# Mutating a minibinder against a MazG-like domain

The target is an NTP pyrophosphohydrolase MazG-like domain-containing protein from unclassified Candidatus Altiarchaeales, possibly shown as a single domain.

Target sequence: MPSLSETQKQVEGYDKKHGWDEDKPSHIVLHMSEELGEISRRILRNEGYKKEDFDPKELGMELTDLLYLTLKLANSFDIRLEDEWNKMWERYKTKTNRS

Starting binder, 79 residues: SEAAFDEFDDLSKEFFRRLRASADEGDDESFDALLRAYNRLQRFYERHKDDGVYGLEILFGQARAAFPFARRVFDEDHA

The predicted pose of the binder on its target:
């Protein structure tokens, strides 16, 4: 299983190989907005009138596209998501115990 | 109704397609198409916001957040 750090390096390497490592953060966020919209449409179709059209594998592809963009945005700001992941769990332990 | 949901779903699909295309192409034509898609979605929202159309508030809320950001990005890229 690749770590978050290893996965970030994979994304960075792929972006550099294809000349995408200079995409503006604002454009990355626009792509993330599109992916989230498509995910929302799939969920609403499954909860509503089109349940028989739902395919979890298609949702999985959209989720990984969003994850890719998240890793790409983190790379554009040199954010180490593995460190932030660990900090997040420490914050959640405090909030859960106090709510 | 299912017919209202289908119409809104189609409008939403077109909006997000045009959002992606505007981000990719960056030209006036692609942004104009995005603007037209947003306007159609907004008009549908205004006509039906009290009609209980499933998913209306969620999808329009996402579009409403994304479009002004896309406009600012387009304007900054062409300043």
């Amino acid at each position: 299983m690749p770590s978050l750090s290893e996965t970030q390096k994979q994304v960075e390497g792929y972006d550099k190989k294809h000349g995408w490592d200079e995409d503006k953060p604002s454009h990355i966020v626009l792509h993330m907005s599109e992916e989230l919209g498509e995910i929302s449409r799939r969920i609403l179709r499954n909860e509503g009138y089109k349940k028989e059209d739902f395919d979890p594998k298609e949702l999985g592809m959209e989720l990984t596209d969003l994850l890719y963009l998240t890793l790409k945005l983190a790379n554009s700001f040199d954010i180490r998501l593995e460190d932030e992941w660990n900090k997040m769990w420490e914050r959640y332990k405090t909030k859960t115990n106090r709510s | 109704s299912e017919a209202a949901f289908d119409e809104f779903d189609d409008l939403s699909k077109e909006f997000f397609r045009r959002l992606r295309a505007s981000a990719d192409e960056g030209d006036d034509e692609s942004f104009d198409a995005l603007l037209r898609a947003y306007n159609r979605l907004q008009r549908f929202y205004e006509r039906h916001k009290d009609d209980g159309v499933y998913g209306l508030e969620i999808l329009f809320g996402q579009a409403r957040a994304a479009f002004p950001f896309a406009r600012r990005v387009f304007d900054e890229d062409h300043a």

The site is a largely helical stretch of the target, running from Lys24 to Lys50 with loop residues at both ends. All structures and outcomes here come from computation, not experiment. Each mutant is built on and compared with the template, the best binder so far.

## F69L

After F69L, the binder is predicted to hold the target about as tightly as the template does. Binder Phe69, in helix 3, rests against target Ser26, Val29 and Leu30. Leucine keeps the two hydrophobic partners, which may be enough. The template stays.

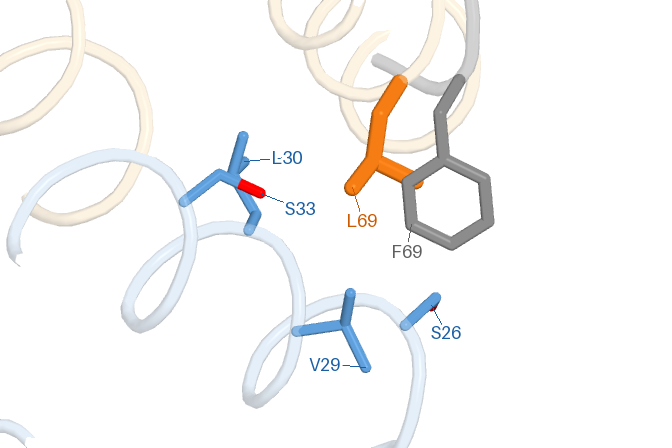
F69L beside target Ser26, Val29, Leu30 and Ser33, with old side chains gray, new ones orange and target residues blue in all close-ups. The close-ups each come from a single predicted structure, whose polar contacts are dashed; the text counts only contacts that most of the models share.

## L19M/A70P

With L19M/A70P, the modelled binder grips less firmly. Binder Leu19 lies against target Ser33 and Glu34, while Ala70 grazes target Leu30. No reliable complex emerges, and both mutations are dropped. Proline may disrupt helix 3, but its effect is not isolated.

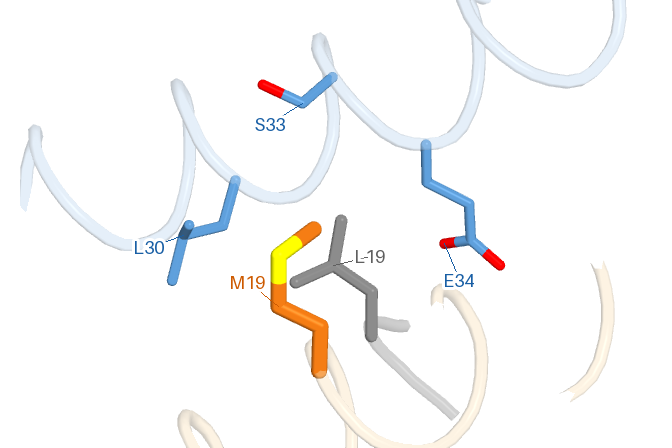
L19M with target Leu30, Ser33 and Glu34.

## D24N

In the D24N variant, the predicted hold is essentially unchanged. Aspartate and asparagine at this helix 1 position both hydrogen-bond to target His31, suggesting that the charge is dispensable. The template keeps Asp24.

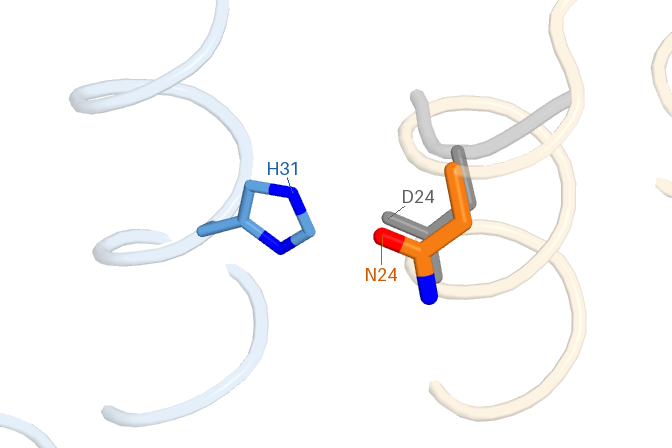
D24N with target His31.

## R20D

The computed binding call for R20D is no real change. Binder Arg20 forms salt bridges with target Glu34 and Glu35. Aspartate gives these up and brings like charge near Glu34, but its new hydrogen bond to target His31 may compensate. Arg20 stays.

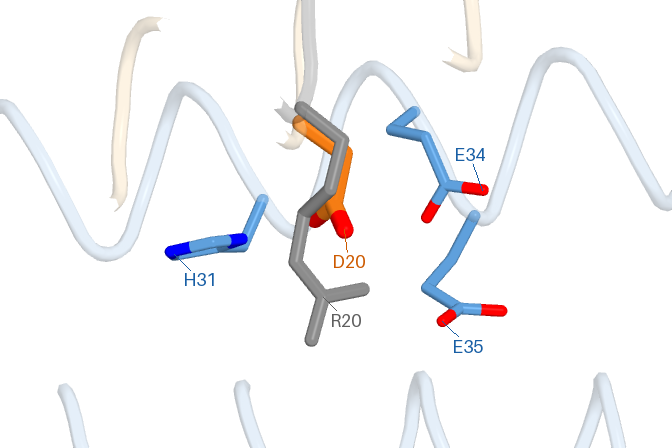
R20D with target His31, Glu34 and Glu35.

## S1F/E2K/D77N

Assessed computationally, S1F/E2K/D77N is detrimental. Binder Ser1 only brushes target Tyr49, but Glu2 and Asp77 pair with target Lys50 and Lys24, respectively. Removing both acids plausibly loosens both ends of the site, though the mutant has no dependable pose to confirm this. It is discarded.

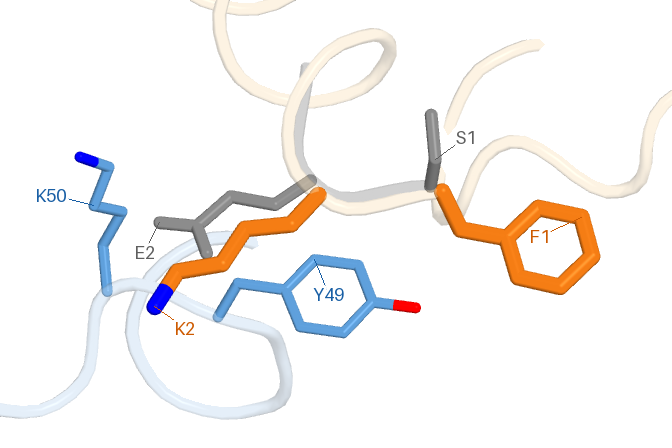
E2K and S1F with target Tyr49 and Lys50.

## Y54P/D77E

After Y54P/D77E, the binder is expected to hold on more tightly than the template. Binder Tyr54, in a loop, touches target Leu44, Glu47 and Gly48; proline meets target Tyr49 instead. Like the shorter aspartate, binder Glu77 forms a salt bridge with target Lys24 and a hydrogen bond with His27. The contacts do not reveal which mutation helps, and the pair becomes the template.

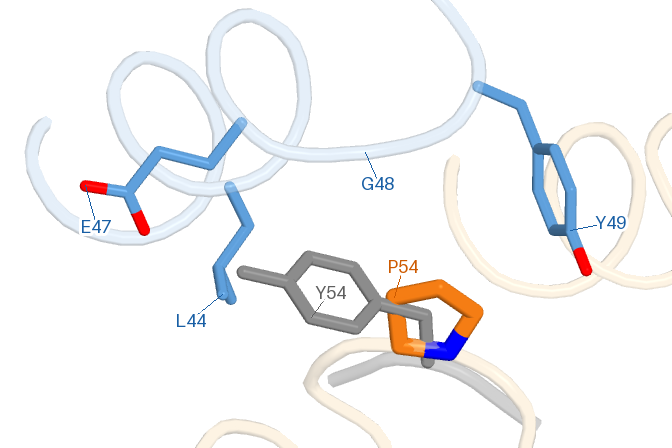
Y54P with target Leu44, Glu47, Gly48 and Tyr49.

## Q62L

With Q62L, the predicted grip is less firm. Binder Gln62, in helix 3, hydrogen-bonds to target Ser40, which a leucine side chain cannot do. Without a trustworthy pose, the cause remains uncertain. Gln62 is retained.

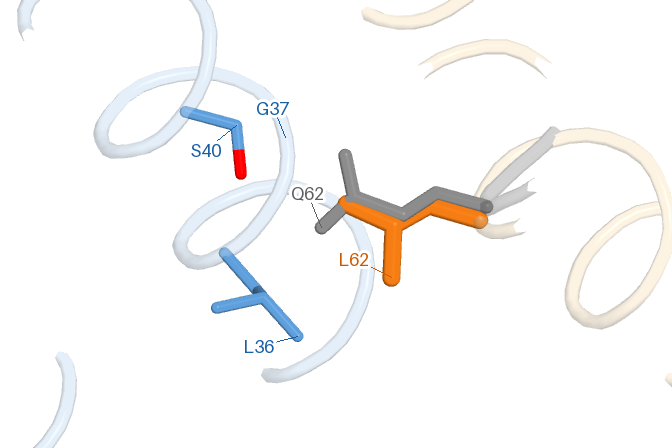
Q62L with target Leu36, Gly37 and Ser40.

## F5Y/E77R

In the F5Y/E77R variant, the modelled hold is weaker. Binder Phe5 lies against target Arg45 and Tyr49, whereas tyrosine keeps only Tyr49. Binder Arg77 loses the salt bridge to target Lys24 and just grazes His27. Charge reversal is a plausible cause, though not tested alone. Neither mutation is kept.

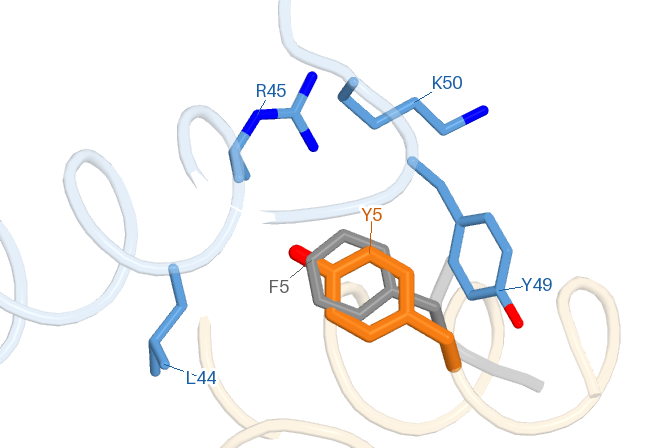
F5Y with target Leu44, Arg45, Tyr49 and Lys50.

## F16S/D24S/F69L

The predicted binding call for F16S/D24S/F69L is a loss, with no credible complex. Binder Phe16 covers target Glu34 and Gly37, where glycine leaves room for a ring that serine cannot replace. Binder Ser24 may also fall short of target His31. F69L alone was tolerated earlier, so suspicion falls on the serines or the combination. The template stands.

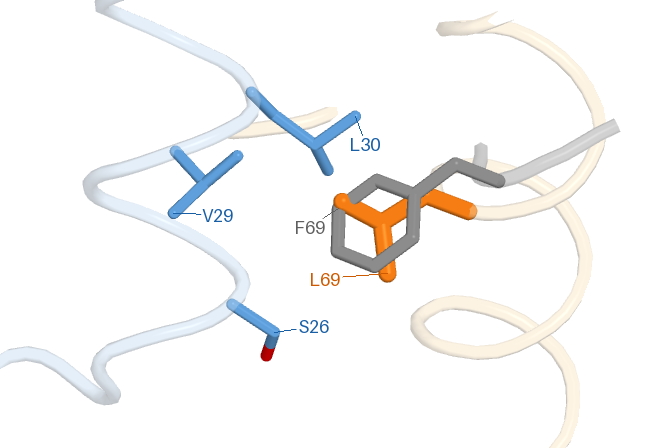
F69L with target Ser26, Val29 and Leu30.

## G55L

In the computed comparison, G55L is strongly detrimental and is rejected. Binder Gly55 sits in a loop, just within reach of target Leu44. The mutant cannot be placed reliably; leucine may crowd the target or disfavor a backbone shape that glycine permits.

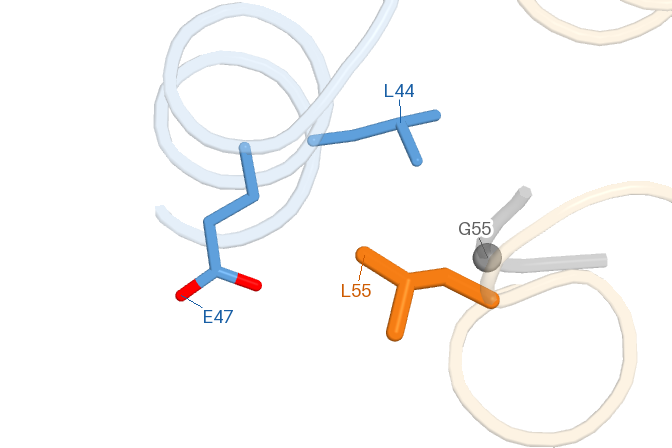
G55L with target Leu44 and Glu47.

## S1Y/E2V/F5D

After S1Y/E2V/F5D, the binder is predicted to hold on more loosely. All three binder positions border target Tyr49, and Phe5 also meets target Arg45. Exchanging that ring for a small acid probably removes useful packing, but the pose is uncertain and the mutations are not separated. None is carried forward.

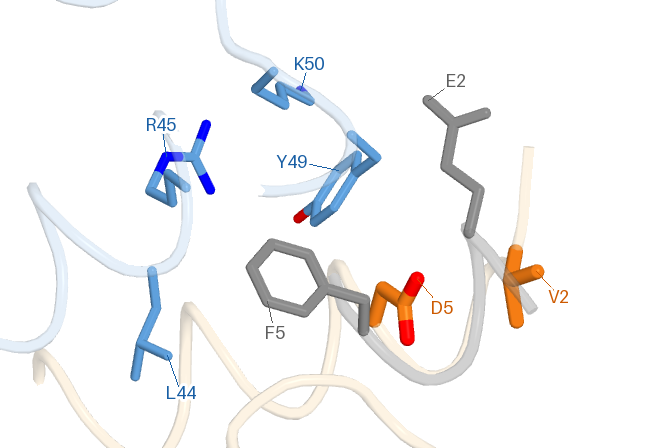
F5D and E2V with target Leu44, Arg45, Tyr49 and Lys50.

## D6N/D24W/L59F

With D6N/D24W/L59F, the expected grip is far less firm, and no convincing complex forms. Binder Asn6 lacks the charge that paired with target Lys50. Tryptophan adds bulk beside target His31, as does phenylalanine where binder Leu59 fits against target Ser40, Arg41 and Leu44. Any of these could hurt, and all are dropped.

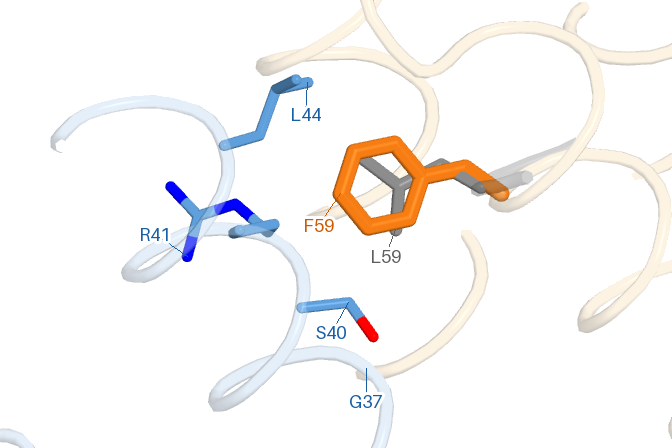
L59F with target Gly37, Ser40, Arg41 and Leu44.

## A23N/Q42E/P54Y

In the A23N/Q42E/P54Y variant, the predicted hold is stronger. Binder Asn23 keeps alanine's backbone hydrogen bond to target His27 and its contact with Leu30, and its amide adds hydrogen bonding to His27. Restored binder Tyr54 regains target Leu44, Glu47 and Gly48, while position 42, in helix 2, has no lasting target contact. Either interface mutation could contribute, and all three enter the template.

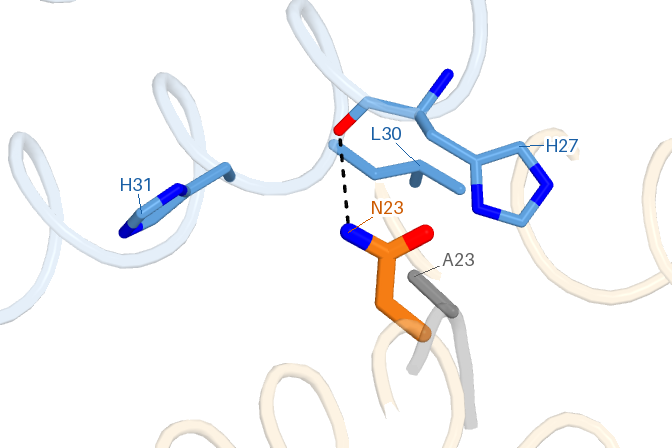
A23N with target His27, Leu30 and His31.

## I58E

The modelled binding call for I58E is a gain. Binder Ile58, in helix 3, leans on target Leu44; glutamate makes no persistent target contact, and binder Phe5 now reaches Leu44. The target's nearby basic residues might favor an acid, but the contacts do not clearly explain the result. Glu58 joins the template.

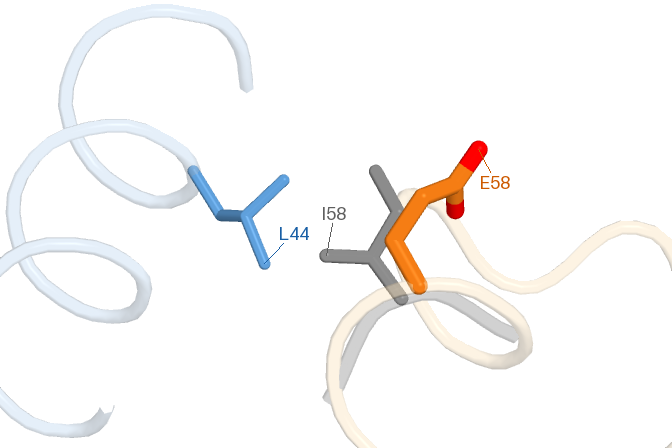
I58E with target Leu44.

## K13R/N23D/F69L

Evaluated in the model, K13R/N23D/F69L is strongly detrimental. Binder Arg13 touches target Arg41, as lysine did, but brings like charge close to Arg41 and Arg45. Binder Asp23 still hydrogen-bonds to target His27, yet loses the backbone-mediated bonds and sits near acidic target Glu34. Binder Leu69 again gives up target Ser26. Repulsion may contribute, and the template is unchanged.

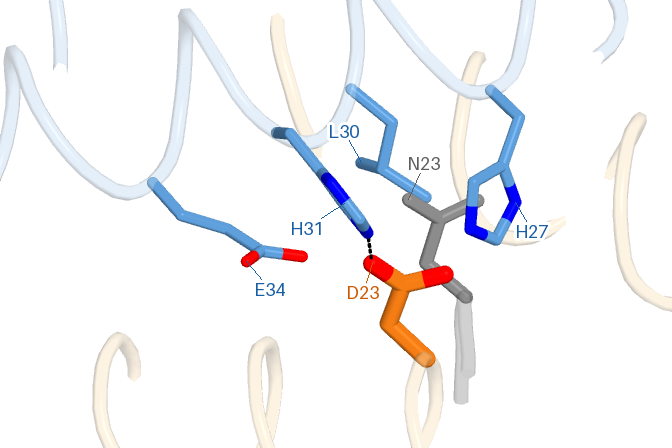
N23D with target His27, Leu30, His31 and Glu34.

## L59I/F69Y

After L59I/F69Y, the predicted hold is about as tight as the template's. Binder Ile59 keeps target Arg41 and Leu44 and adds Ser40, while Tyr69 covers the same patch as phenylalanine. These conservative mutations seem to preserve the fit, but neither is adopted.

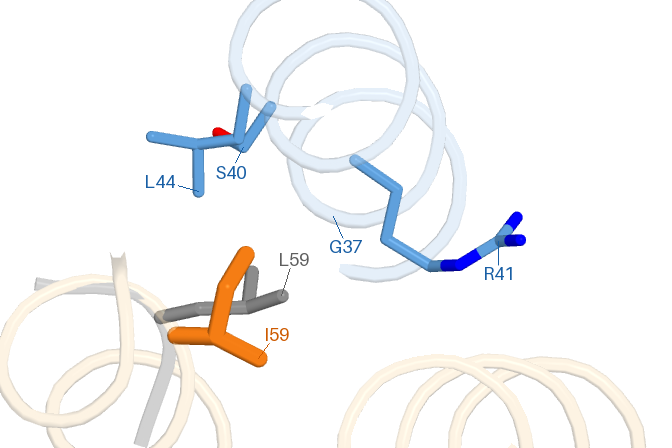
L59I with target Gly37, Ser40, Arg41 and Leu44.

## N23G/V73A

With N23G/V73A, the computed grip is much less firm. Binder Asn23 and Val73 both cover target His27 and Leu30. Their smaller replacements only skim the target, and the hydrogen bonds from position 23 vanish. This patch apparently needs filling, so the template keeps both residues.

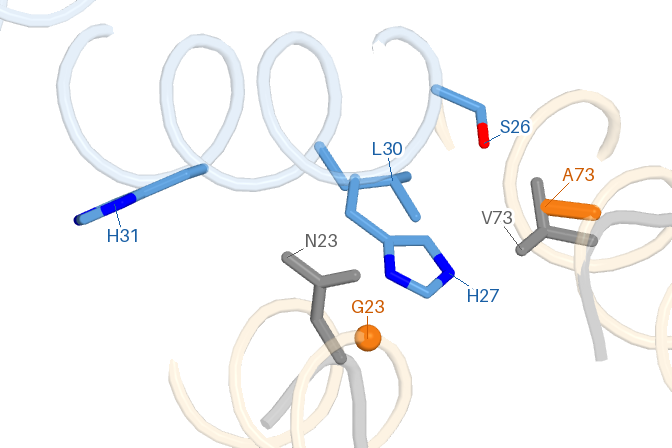
N23G and V73A with target Ser26, His27, Leu30 and His31.

## F8L/K13R/Q62L

In the F8L/K13R/Q62L variant, the predicted hold is stronger. Binder position 8 has no lasting target contact, and Arg13 lies against target Arg41 despite their like charges. Binder Leu62 trades the hydrogen bond to target Ser40 for hydrophobic contact with Leu36. Q62L alone lost on an earlier template and K13R belonged to a losing mutant, so their value may depend on context. All three are kept.

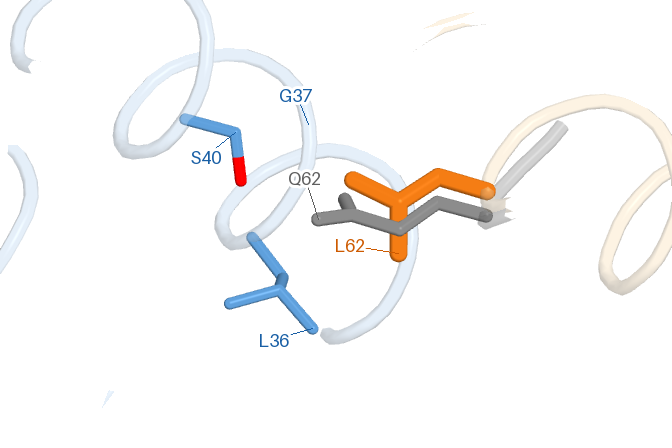
Q62L with target Leu36, Gly37 and Ser40.

## The resulting design

This last mutant is the best overall, with a confidently modelled interface and far better predicted binding than the start. It carries F8L/K13R/A23N/Q42E/I58E/Q62L/D77E.

Final sequence: SEAAFDELDDLSREFFRRLRASNDEGDDESFDALLRAYNRLERFYERHKDDGVYGLEELFGLARAAFPFARRVFDEEHA

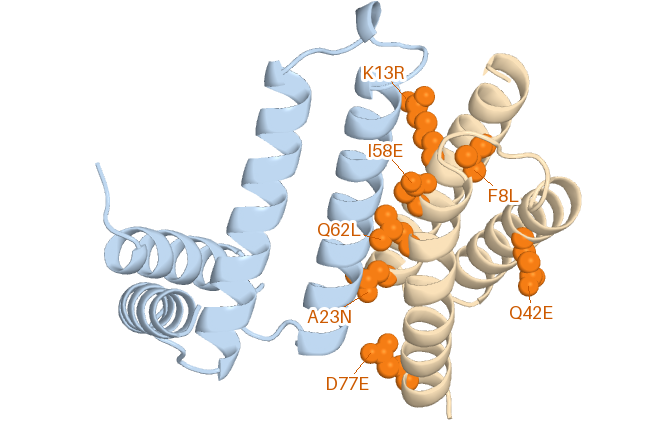
The whole final complex, with the target pale blue, the binder pale orange and side chains that differ from the start as orange spheres.

## What the predictions favor

The predictions favor acids facing the target's basic residues: binder Glu2 and Asp6 at Lys50, Asp9 at Arg41 and Arg45, and Glu77 at Lys24. Around target His27 and Leu30, they favor a neutral hydrogen-bonding amide at binder position 23, a hydrophobic residue such as valine at 73, and a sizeable side chain at 69, where leucine and tyrosine are also tolerated.

Further along, the preferred design sets binder Phe16 over target Gly37, an aliphatic residue at 59 against target Arg41 and Leu44, and the rings of Phe5 and Tyr54 around target Leu44 and Tyr49. Binder position 58 does better as glutamate than isoleucine, position 20 tolerates either charge, and leucine at 62 succeeds only alongside other mutations.

The clearest thing to avoid is bulk at binder Gly55. Mutants that remove the acids facing the target's lysines, shrink Phe5, Phe16, Asn23 or Val73, place an acid at 23, enlarge positions 24 and 59, or put proline in helix 3 are also predicted to bind worse, although each of those warnings comes from combined mutations.